# Editing an antibody against a Rhizobium DUF1476 protein

The target is a DUF1476 domain-containing protein from an unclassified Rhizobium.

Target sequence: MPPHTAALRREPADDVDNDNIRARRNALMAHWAAERLALSAWEIAAYAEMLHAVDHEEPGDADVLRQLKADFAERGVAIDERELESALRTCHKQALRETWCTD

Starting antibody Fv, with heavy (HC) and light (LC) chains each numbered sequentially: VH: QVQLQESGPGLVAPSQSLSITCTVSGFSRTFSIENWVRQPPGKGLEWLGMIRPSGSTTYNSALKSRLSISKDNSKSQVFLKMNSLHTDDTARYYCARYNFKQYFYWGQGTTVTVSS VL: DIVLTQSPASLSASVGETVTITCRASGNVDEDLAWYQQKQGKSPQLLVYYADKLADGVPSRFSGSGSGTQYSLKINSLQPDDFGSYYCQHNEDLRLTFGGGTKLEIK

Here is the predicted structure of the unmutated complex.
């Protein structure tokens, strides 16, 4: 994809595209968490919605990670923060691939 | 231990509005969905609506035009408002909290009678 | 929207008997179906979730079963404390639906 041709003017980094990418990442993270937390389908939808709502105000991912840690503790599922951070990075990479390649 | 307590007006005249407050004790930062359910005397359970952690709401479609659910996280309170009351709205009103593993933790409910 | 139809609406039985209550959904609910017990003057309490999983503290004489659109709650060896009303419930699309209820009375 040539970087500056008029016919291919796609940039993944503007504010709207970044919010869309993070929304997709948070949905992917909700699905990742669902397997470990035994969430039902309707719980996954509500959980993804919640993760995106908590993700909206701070630089970085601290609020999302804090929410996940609290919910894992509530369910009695052991998790360390490095594993949560790694999963979130993987979900973010996947969201980028999906956004960049969806044409 | 999380506990739920409904507080409402008891007796309300027809055509007026109903306001009920659910107070949640025992703070939790974990995922939860707050629901309102009512039960007319001698009848079954009727779901009214829910509010999710995001603040988004979903309502019983038959009652949607008369319902409003909101919350104040700083006070740990959930609110139900119902407009244009009829005598058929006489019921016990419950707040119910969905938390992981169980579908609902229920309050004891509060009775609202709609009568002249 | 999914409609849940319970049967029977009421049922009389004696202590020690086994009873079965049914719940029919208007469309496939994929085992996302719960059962609640409500004793006279009390709030509802969860018995069964995901069609066949017992909630914590529920005696094993309660059991749920079913798939697709047809679900059942079975109560073996009825105890005096089991009399009351029973409701099935489904969650989908961020909506809740209750069945009409079954009143279980002592004969």
């Amino acid at each position: 994809m040539p970087p500056h041709t008029a016919a291919l003017r796609r940039e993944p980094a503007d504010d709207v595209d970044n919010d869309n990418i993070r929304a997709r990442r948070n949905a992917l993270m909700a699905h990742w968490a669902a397997e470990r937390l035994a969430l039902s389908a309707w719980e996954i939808a509500a959980y993804a919605e919640m993760l995106h709502a908590v993700d909206h105000e701070e630089p970085g991912d601290a609020d999302v990670l804090r929410q996940l840690k609290a919910d894992f503790a509530e369910r009695g599922v052991a998790i360390d923060e490095r594993e949560l951070e790694s999963a979130l990075r993987t979900c973010h990479k996947q969201a980028l691939r999906e956004t960049w390649c969806t044409d | 231990q999380v506990q739920l307590q409904e507080s409402g007006p008891g007796l309300v005249a027809p055509s007026q509005s109903l306001s009920i407050t659910c107070t949640v004790s025992g703070f939790s930062r974990t995922f939860s969905i707050e629901n309102w359910v009512r039960q007319p005397p001698g009848k079954g359970l009727e779901w009214l609506g829910m509010i999710r952690p995001s603040g988004s709401t979903t309502y019983n479609s038959a009652l949607k035009s008369r319902l409003s659910i909101s919350k104040d996280n700083s006070k740990s309170q959930v609110f139900l408002k119902m407009n244009s009351l009829h005598t058929d709205d006489t019921a016990r009103y419950y707040c119910a909290r969905y938390n992981f593993k169980q579908y609902f933790y229920w309050g004891q409910g509060t009775t609202v009678t709609v009568s002249s | 929207d999914i409609v849940l139809t319970q049967s029977p609406a009421s049922l009389s039985a004696s202590v020690g008997e086994t009873v079965t209550i049914t719940c029919r959904a208007s469309g496939n609910v994929d085992e996302d179906l719960a059962w609640y017990q409500q004793k006279q003057g009390k709030s509802p309490q969860l018995l069964v979730y995901y069609a066949d999983k017992l909630a914590d503290g529920v005696p094993s004489r309660f059991s749920g079963s079913g798939s697709g659109t047809q679900y059942s709650l079975k109560i073996n060896s009825l105890q005096p404390d089991d009399f009351g009303s029973y409701y099935c419930q489904h969650n989908e699309d961020l909506r809740l639906t209750f069945g009409g209820g079954t009143k279980l009375e002592i004969k």

Every structure and outcome here comes from computation, and none from measurement.

## The heavy-chain loops and CDR-L3

What happens when HC S56D in CDR-H2 joins HC Y98I and HC F100Y in CDR-H3? Computed binding goes down sharply, and the starting design remains the current lead. In that design, HC S56 hydrogen-bonds to target E49, HC Y98 lies against target W42 and E43, and HC F100 meets target L39, Y47, D71 and R75. The variant cannot be placed reliably, so its contacts are unknown. An aspartate beside E49 may be repelled, but no single edit can be blamed.

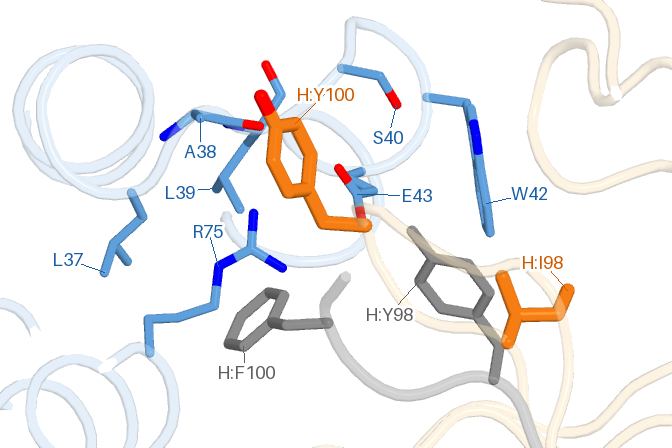
HC F100Y and HC Y98I laid onto the earlier pose near target L39, W42, E43 and R75, with old side chains gray, new ones orange and target residues blue. Each close-up shows one of several predicted models, with close polar atoms joined by dashes; the text follows the consensus of the predictions, so the two can differ.

How do HC R52I and HC P53A in CDR-H2 fare with LC L94R in CDR-L3? Computed binding holds about level, and the edits are not kept. HC I52 touches target A46 and E49 but lacks the arginine's salt bridge to E49. LC R94, replacing a leucine that only grazed the target, forms its own bridge to E49, so one positive charge may substitute for the other. HC A53 meets target M50 as the proline did.

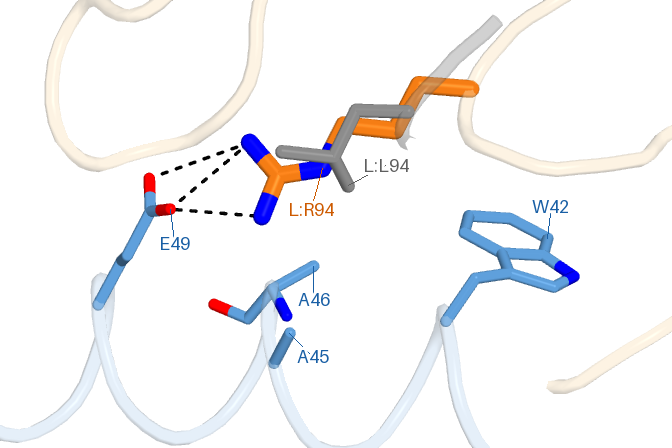
LC L94R beside target W42, A46 and E49.

What comes of combining HC S56R with LC N91M and LC E92D in CDR-L3? Computed binding goes up, and this variant becomes the current lead. HC R56 replaces a hydrogen bond to target E49 with a salt bridge. LC M91 keeps the contact with target W42 and adds a backbone hydrogen bond, while LC D92 reaches W42 where the glutamate had no stable partner. Both charge pairing and closer packing around the tryptophan could contribute.

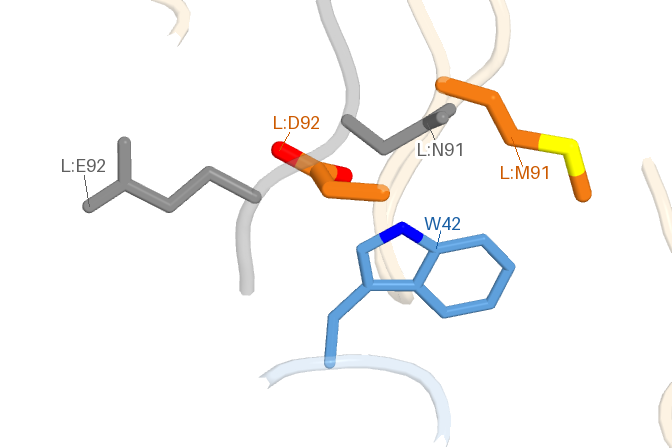
LC N91M and LC E92D around target W42.

## The patch around target Y47, M50 and R75

Where do HC F31D in CDR-H1, HC R56S and HC F100W take the design? Computed binding goes far down, so all three are dropped. In the current lead, HC F31 rests on target A46, Y47 and M50, a largely nonpolar surface that should suit aspartate poorly. This round also removes the salt bridge from HC R56 and enlarges the ring at HC 100. With no dependable pose, the causes stay entangled.

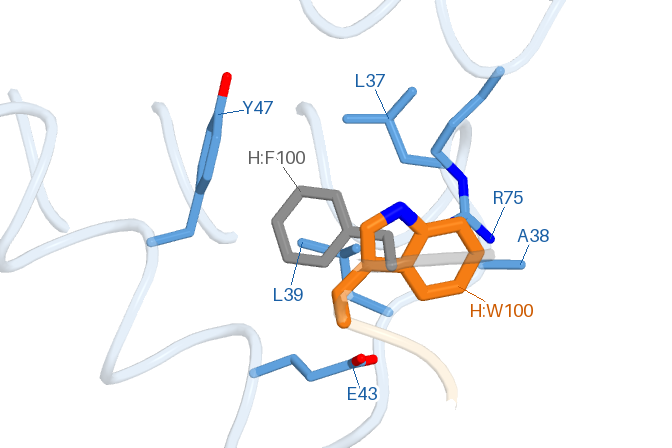
HC F100W laid onto the earlier pose near target L39, E43, Y47 and R75.

What does HC F100L do alone? Computed binding goes up, and the leucine joins the current lead. The phenylalanine touched target L39, E43, Y47 and R75, whereas the leucine sits against D71 and R75 and preserves the backbone hydrogen bond to R75. LC D93 also loses contact with target W42. Since the gain comes with a narrower reach, a compact hydrophobic side chain may simply fit this spot more comfortably.

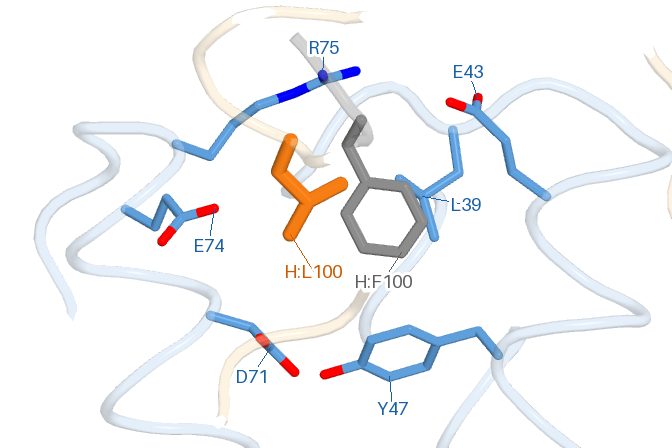
HC F100L among target L39, E43, Y47, D71 and R75.

How does the design respond to HC P53S, HC Y98F and LC M91N? Computed binding goes down, and the current lead stands. HC S53 still touches target M50, and LC N91 still touches target W42. HC F98 stays against target W42 and E43 but, lacking a hydroxyl, loses the hydrogen bond to E43. That loss is a plausible cause, though this round does not isolate it.

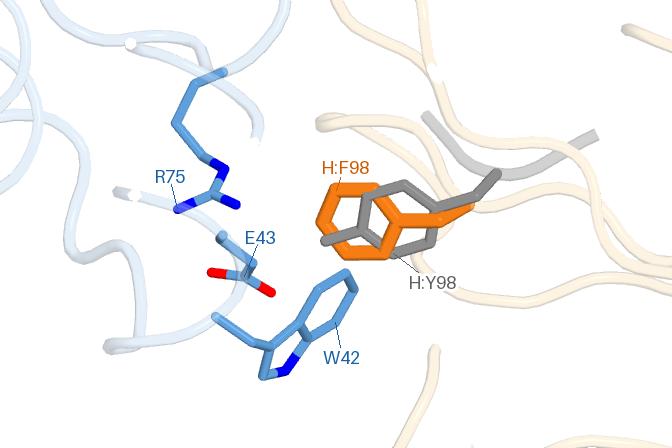
HC Y98F beside target W42, E43 and R75.

What about HC L100W by itself? This sends computed binding down, so the leucine stays. The tryptophan spreads onto target L37, L39 and Y47 as well as D71 and R75, but gives up the backbone hydrogen bond to R75. LC Y50 loses its hydrogen bond to target E43, and LC M91 leaves target W42 as LC D93 regains it. The large ring seems to gain surface at the cost of the surrounding geometry.

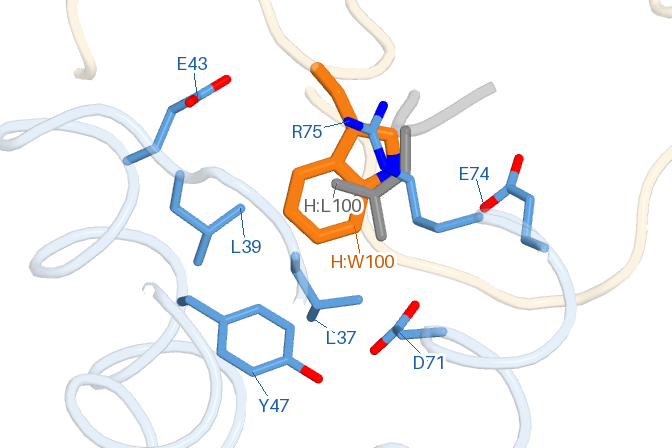
HC L100W among target L37, L39, Y47, D71 and R75.

What follows from HC F31L, HC S54R in CDR-H2 and LC Y50F in CDR-L2? Computed binding goes down steeply, and none is carried forward. The edits remove the ring lying on target A46, Y47 and M50, the serine that hydrogen-bonds to target E49, and the hydroxyl that bonds to target E43. Any of these might matter, and the modelled placement is too uncertain to show what replaces them.

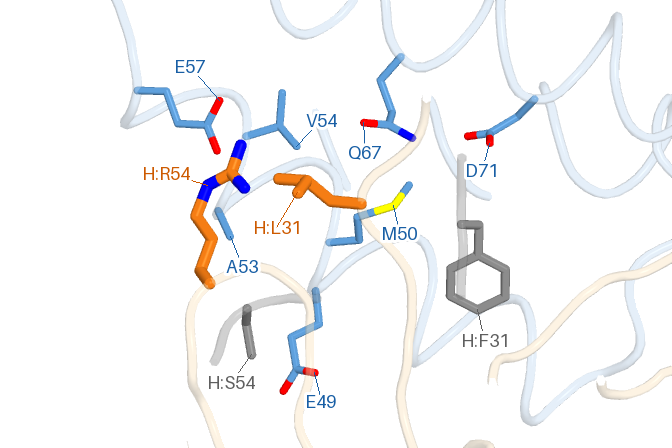
HC F31L and HC S54R laid onto the earlier pose near target E49, M50, A53 and D71.

How does the single edit HC F31K turn out? Computed binding goes down a long way, and the phenylalanine is retained. No trustworthy pose emerges, but here one edit accounts for the loss. HC F31 covers target A46, Y47 and M50 while its backbone hydrogen-bonds to target D71. Lysine would put a charge where a flat, nonpolar ring sat, which suggests that this position is a hydrophobic anchor.

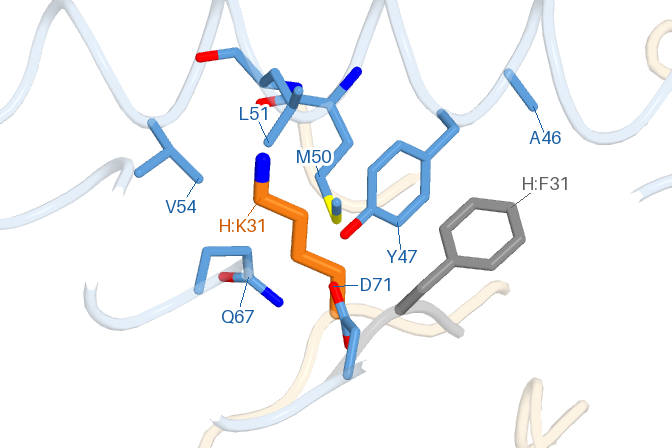
HC F31K laid onto the earlier pose near target A46, Y47, M50 and D71.

## The loops around target W42 and E49

What is the effect of HC P53S, HC R56K and LC D92E? Computed binding hardly moves, and the current lead is unchanged. HC S53 maintains the contact with target M50. HC K56 touches target E49 without the arginine's salt bridge, and LC E92 loses what had become a glancing contact with target W42. Unless the edits offset one another, neither lost interaction seems essential.

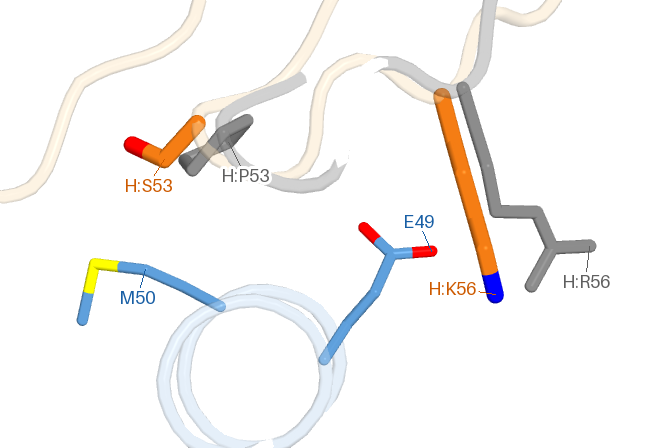
HC R56K and HC P53S beside target E49 and M50.

What if HC S32H in CDR-H1 accompanies HC P53S and LC M91N? Computed binding goes up, and all three enter the current lead, restoring the starting asparagine at LC 91. The contacts do not explain the gain: HC 53 still meets target M50, LC 91 still meets target W42, and neither residue at HC 32 touches the target consistently. The sixth round shared two of these edits, so the contrast points to a benefit from HC S32H, a cost from HC Y98F, or both.

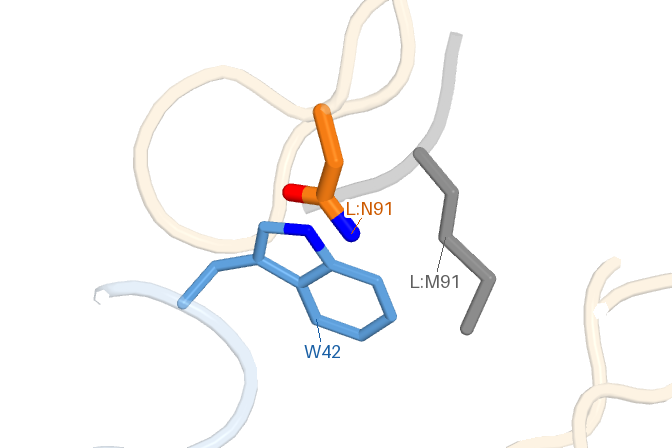
LC M91N next to target W42.

How do HC R29S in CDR-H1, HC L100Y and LC D32T in CDR-L1 work out together? They take computed binding far down and are discarded. In the current lead, HC R29 bonds through its backbone to target Q67, and LC D32 hydrogen-bonds to target S40 and W42. The variant has no reliable pose. Threonine may fail to reproduce the aspartate's bonds, and tyrosine returns a ring to a site where leucine has done better.

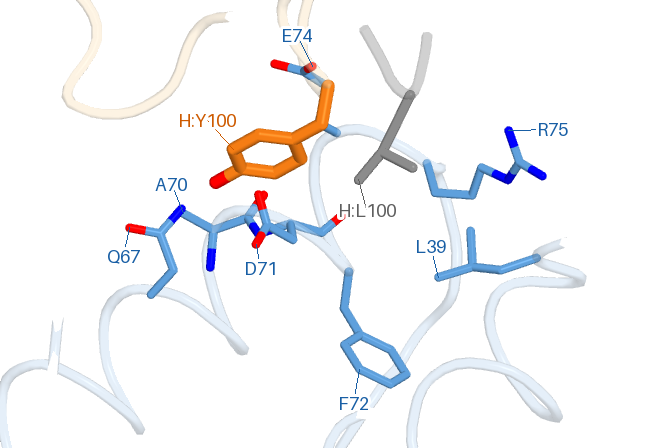
HC L100Y laid onto the earlier pose near target L39, D71, E74 and R75.

What do HC R29L and HC I33Y in CDR-H1 do alongside HC S54M? Computed binding goes down heavily, leaving the current lead in place. HC I33 normally leans on target W42, and HC S54 hydrogen-bonds to target E49. Tyrosine could crowd the first site, and methionine lacks the hydroxyl for the second. Both ideas are tentative, because the variant settles into no convincing position.

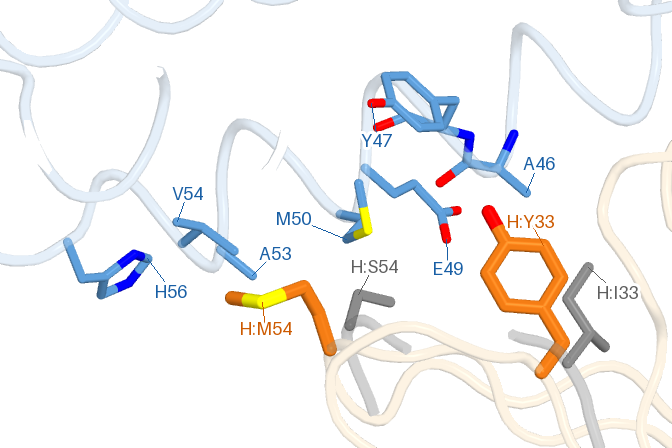
HC S54M and HC I33Y laid onto the earlier pose near target A46, Y47, E49 and M50.

What does LC D32Y change on its own? Computed binding goes down, and the aspartate stays. The tyrosine lies across target S40, A41 and W42 and bonds to the A41 backbone, but the hydrogen bonds to S40 and W42 disappear. HC L100 stops packing against target R75 as HC Q102 starts, and LC Y50 loses its bond to R75 and its packing on target E43. A small hydrogen-bond acceptor appears to suit this site better than a bulky ring.

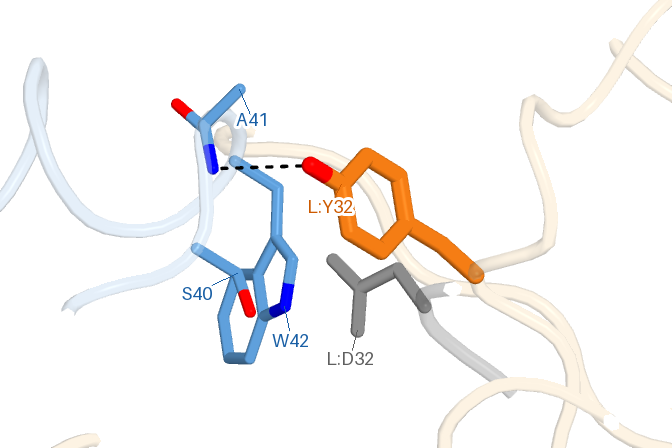
LC D32Y against target S40, A41 and W42.

## CDR-H1, CDR-H2 and the target helices

Where does HC S54Y alone leave the design? Computed binding stays about the same, and the serine is kept. The tyrosine trades the hydrogen bond to target E49 for one to E57 and lies along target M50, A53 and V54, while HC S53 loses contact with M50. Gains and losses seem to balance, so size alone at HC 54 is unlikely to explain the rounds with arginine or methionine there.

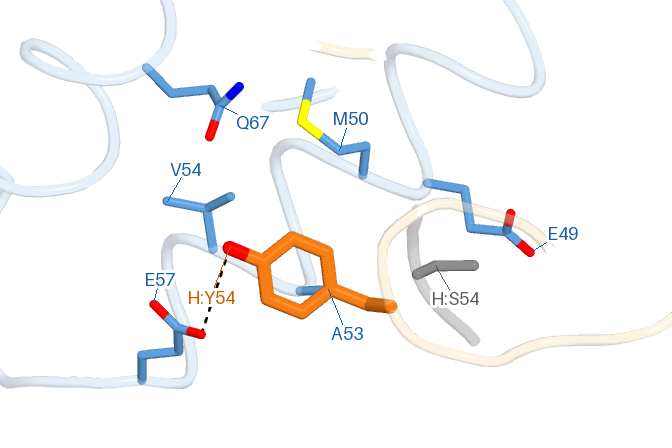
HC S54Y near target E49, M50, A53, V54 and E57.

What results from HC T30K in CDR-H1, HC R52Y and HC Y103W in CDR-H3? Computed binding goes down sharply, and the edits are set aside. The antibody shifts: HC K30 leaves the threonine's site on target A70, D71 and E74 and forms a salt bridge with E57. HC Y52 touches target A46 instead of pairing with E49, and HC W103 loses hold of target W42. HC R29 gains a salt bridge to target E74, but both it and HC F31 lose their backbone hydrogen bonds. The new charge pairs apparently cannot make up for the disrupted fit.

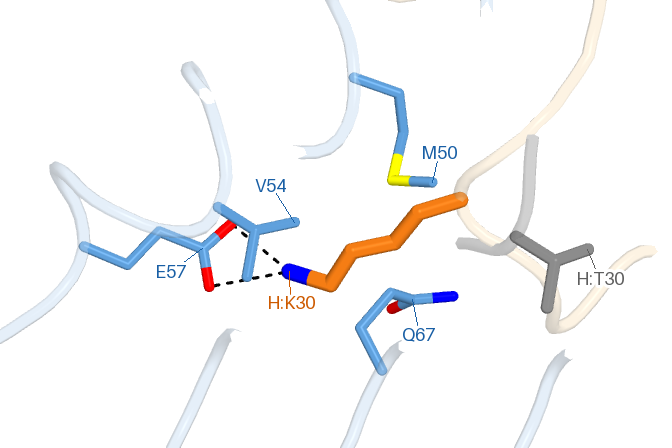
HC T30K near target M50, V54, E57 and Q67, with the old binder laid onto the new pose.

How does HC R52Y fare with HC R29K and LC D32E? Computed binding goes far down, and the current lead holds. HC K29 keeps the backbone bond to target Q67, and LC E32 keeps the bonds to target S40 and W42. HC Y52, however, gives up the salt bridge to target E49 for contact with A46. The pose shifts, and LC Y50 loses its bonds to target E43 and R75. Both shifted variants carry HC R52Y, making it a suspect, although it is never tested alone.

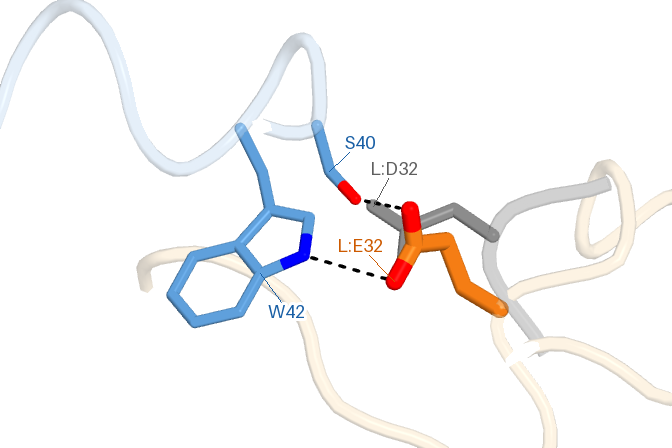
LC D32E beside target S40 and W42.

## The whole interface

The best design comes from the eleventh round, with computed binding far above that of the start and a confidently predicted interface. It carries HC S32H, HC P53S, HC S56R, HC F100L and LC E92D.

Final sequence: VH: QVQLQESGPGLVAPSQSLSITCTVSGFSRTFHIENWVRQPPGKGLEWLGMIRSSGRTTYNSALKSRLSISKDNSKSQVFLKMNSLHTDDTARYYCARYNLKQYFYWGQGTTVTVSS VL: DIVLTQSPASLSASVGETVTITCRASGNVDEDLAWYQQKQGKSPQLLVYYADKLADGVPSRFSGSGSGTQYSLKINSLQPDDFGSYYCQHNDDLRLTFGGGTKLEIK

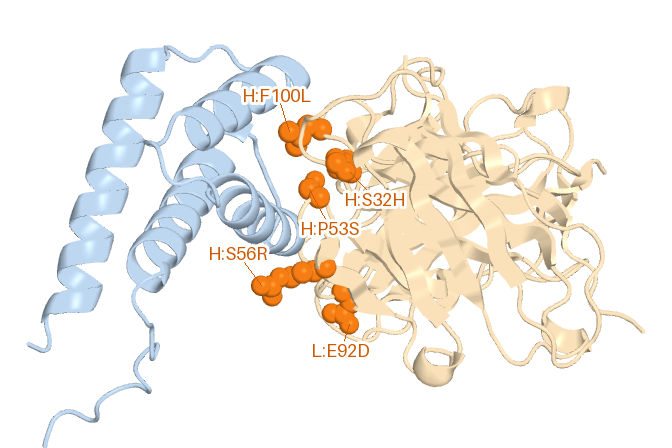
The final complex, with the target pale blue, the binder pale orange and side chains that differ from the start shown as orange spheres.

The clearest preferences come from single edits. The predictions favor a nonpolar ring at HC 31 over target A46, Y47 and M50, a compact leucine at HC 100 against target D71 and R75, and aspartate at LC 32 to hydrogen-bond with target S40 and W42.

Combined edits give less certain support to a positive charge near target E49, supplied here by HC R52, and to tyrosines at HC 98 and LC 50, whose hydroxyls can bond to target E43. The best model also surrounds target W42 with HC I33, HC Y98, HC Y103, LC N91 and LC L94. There appears to be more freedom at HC 53, HC 54 and HC 56.

The predictions disfavor a charge at HC 31 and bulky rings at HC 100 or LC 32, and probably tyrosine at HC 52. Overall, they favor side chains that preserve the hydrogen bonds around target W42, E43 and R75 over larger ones that touch more of the target while breaking those bonds.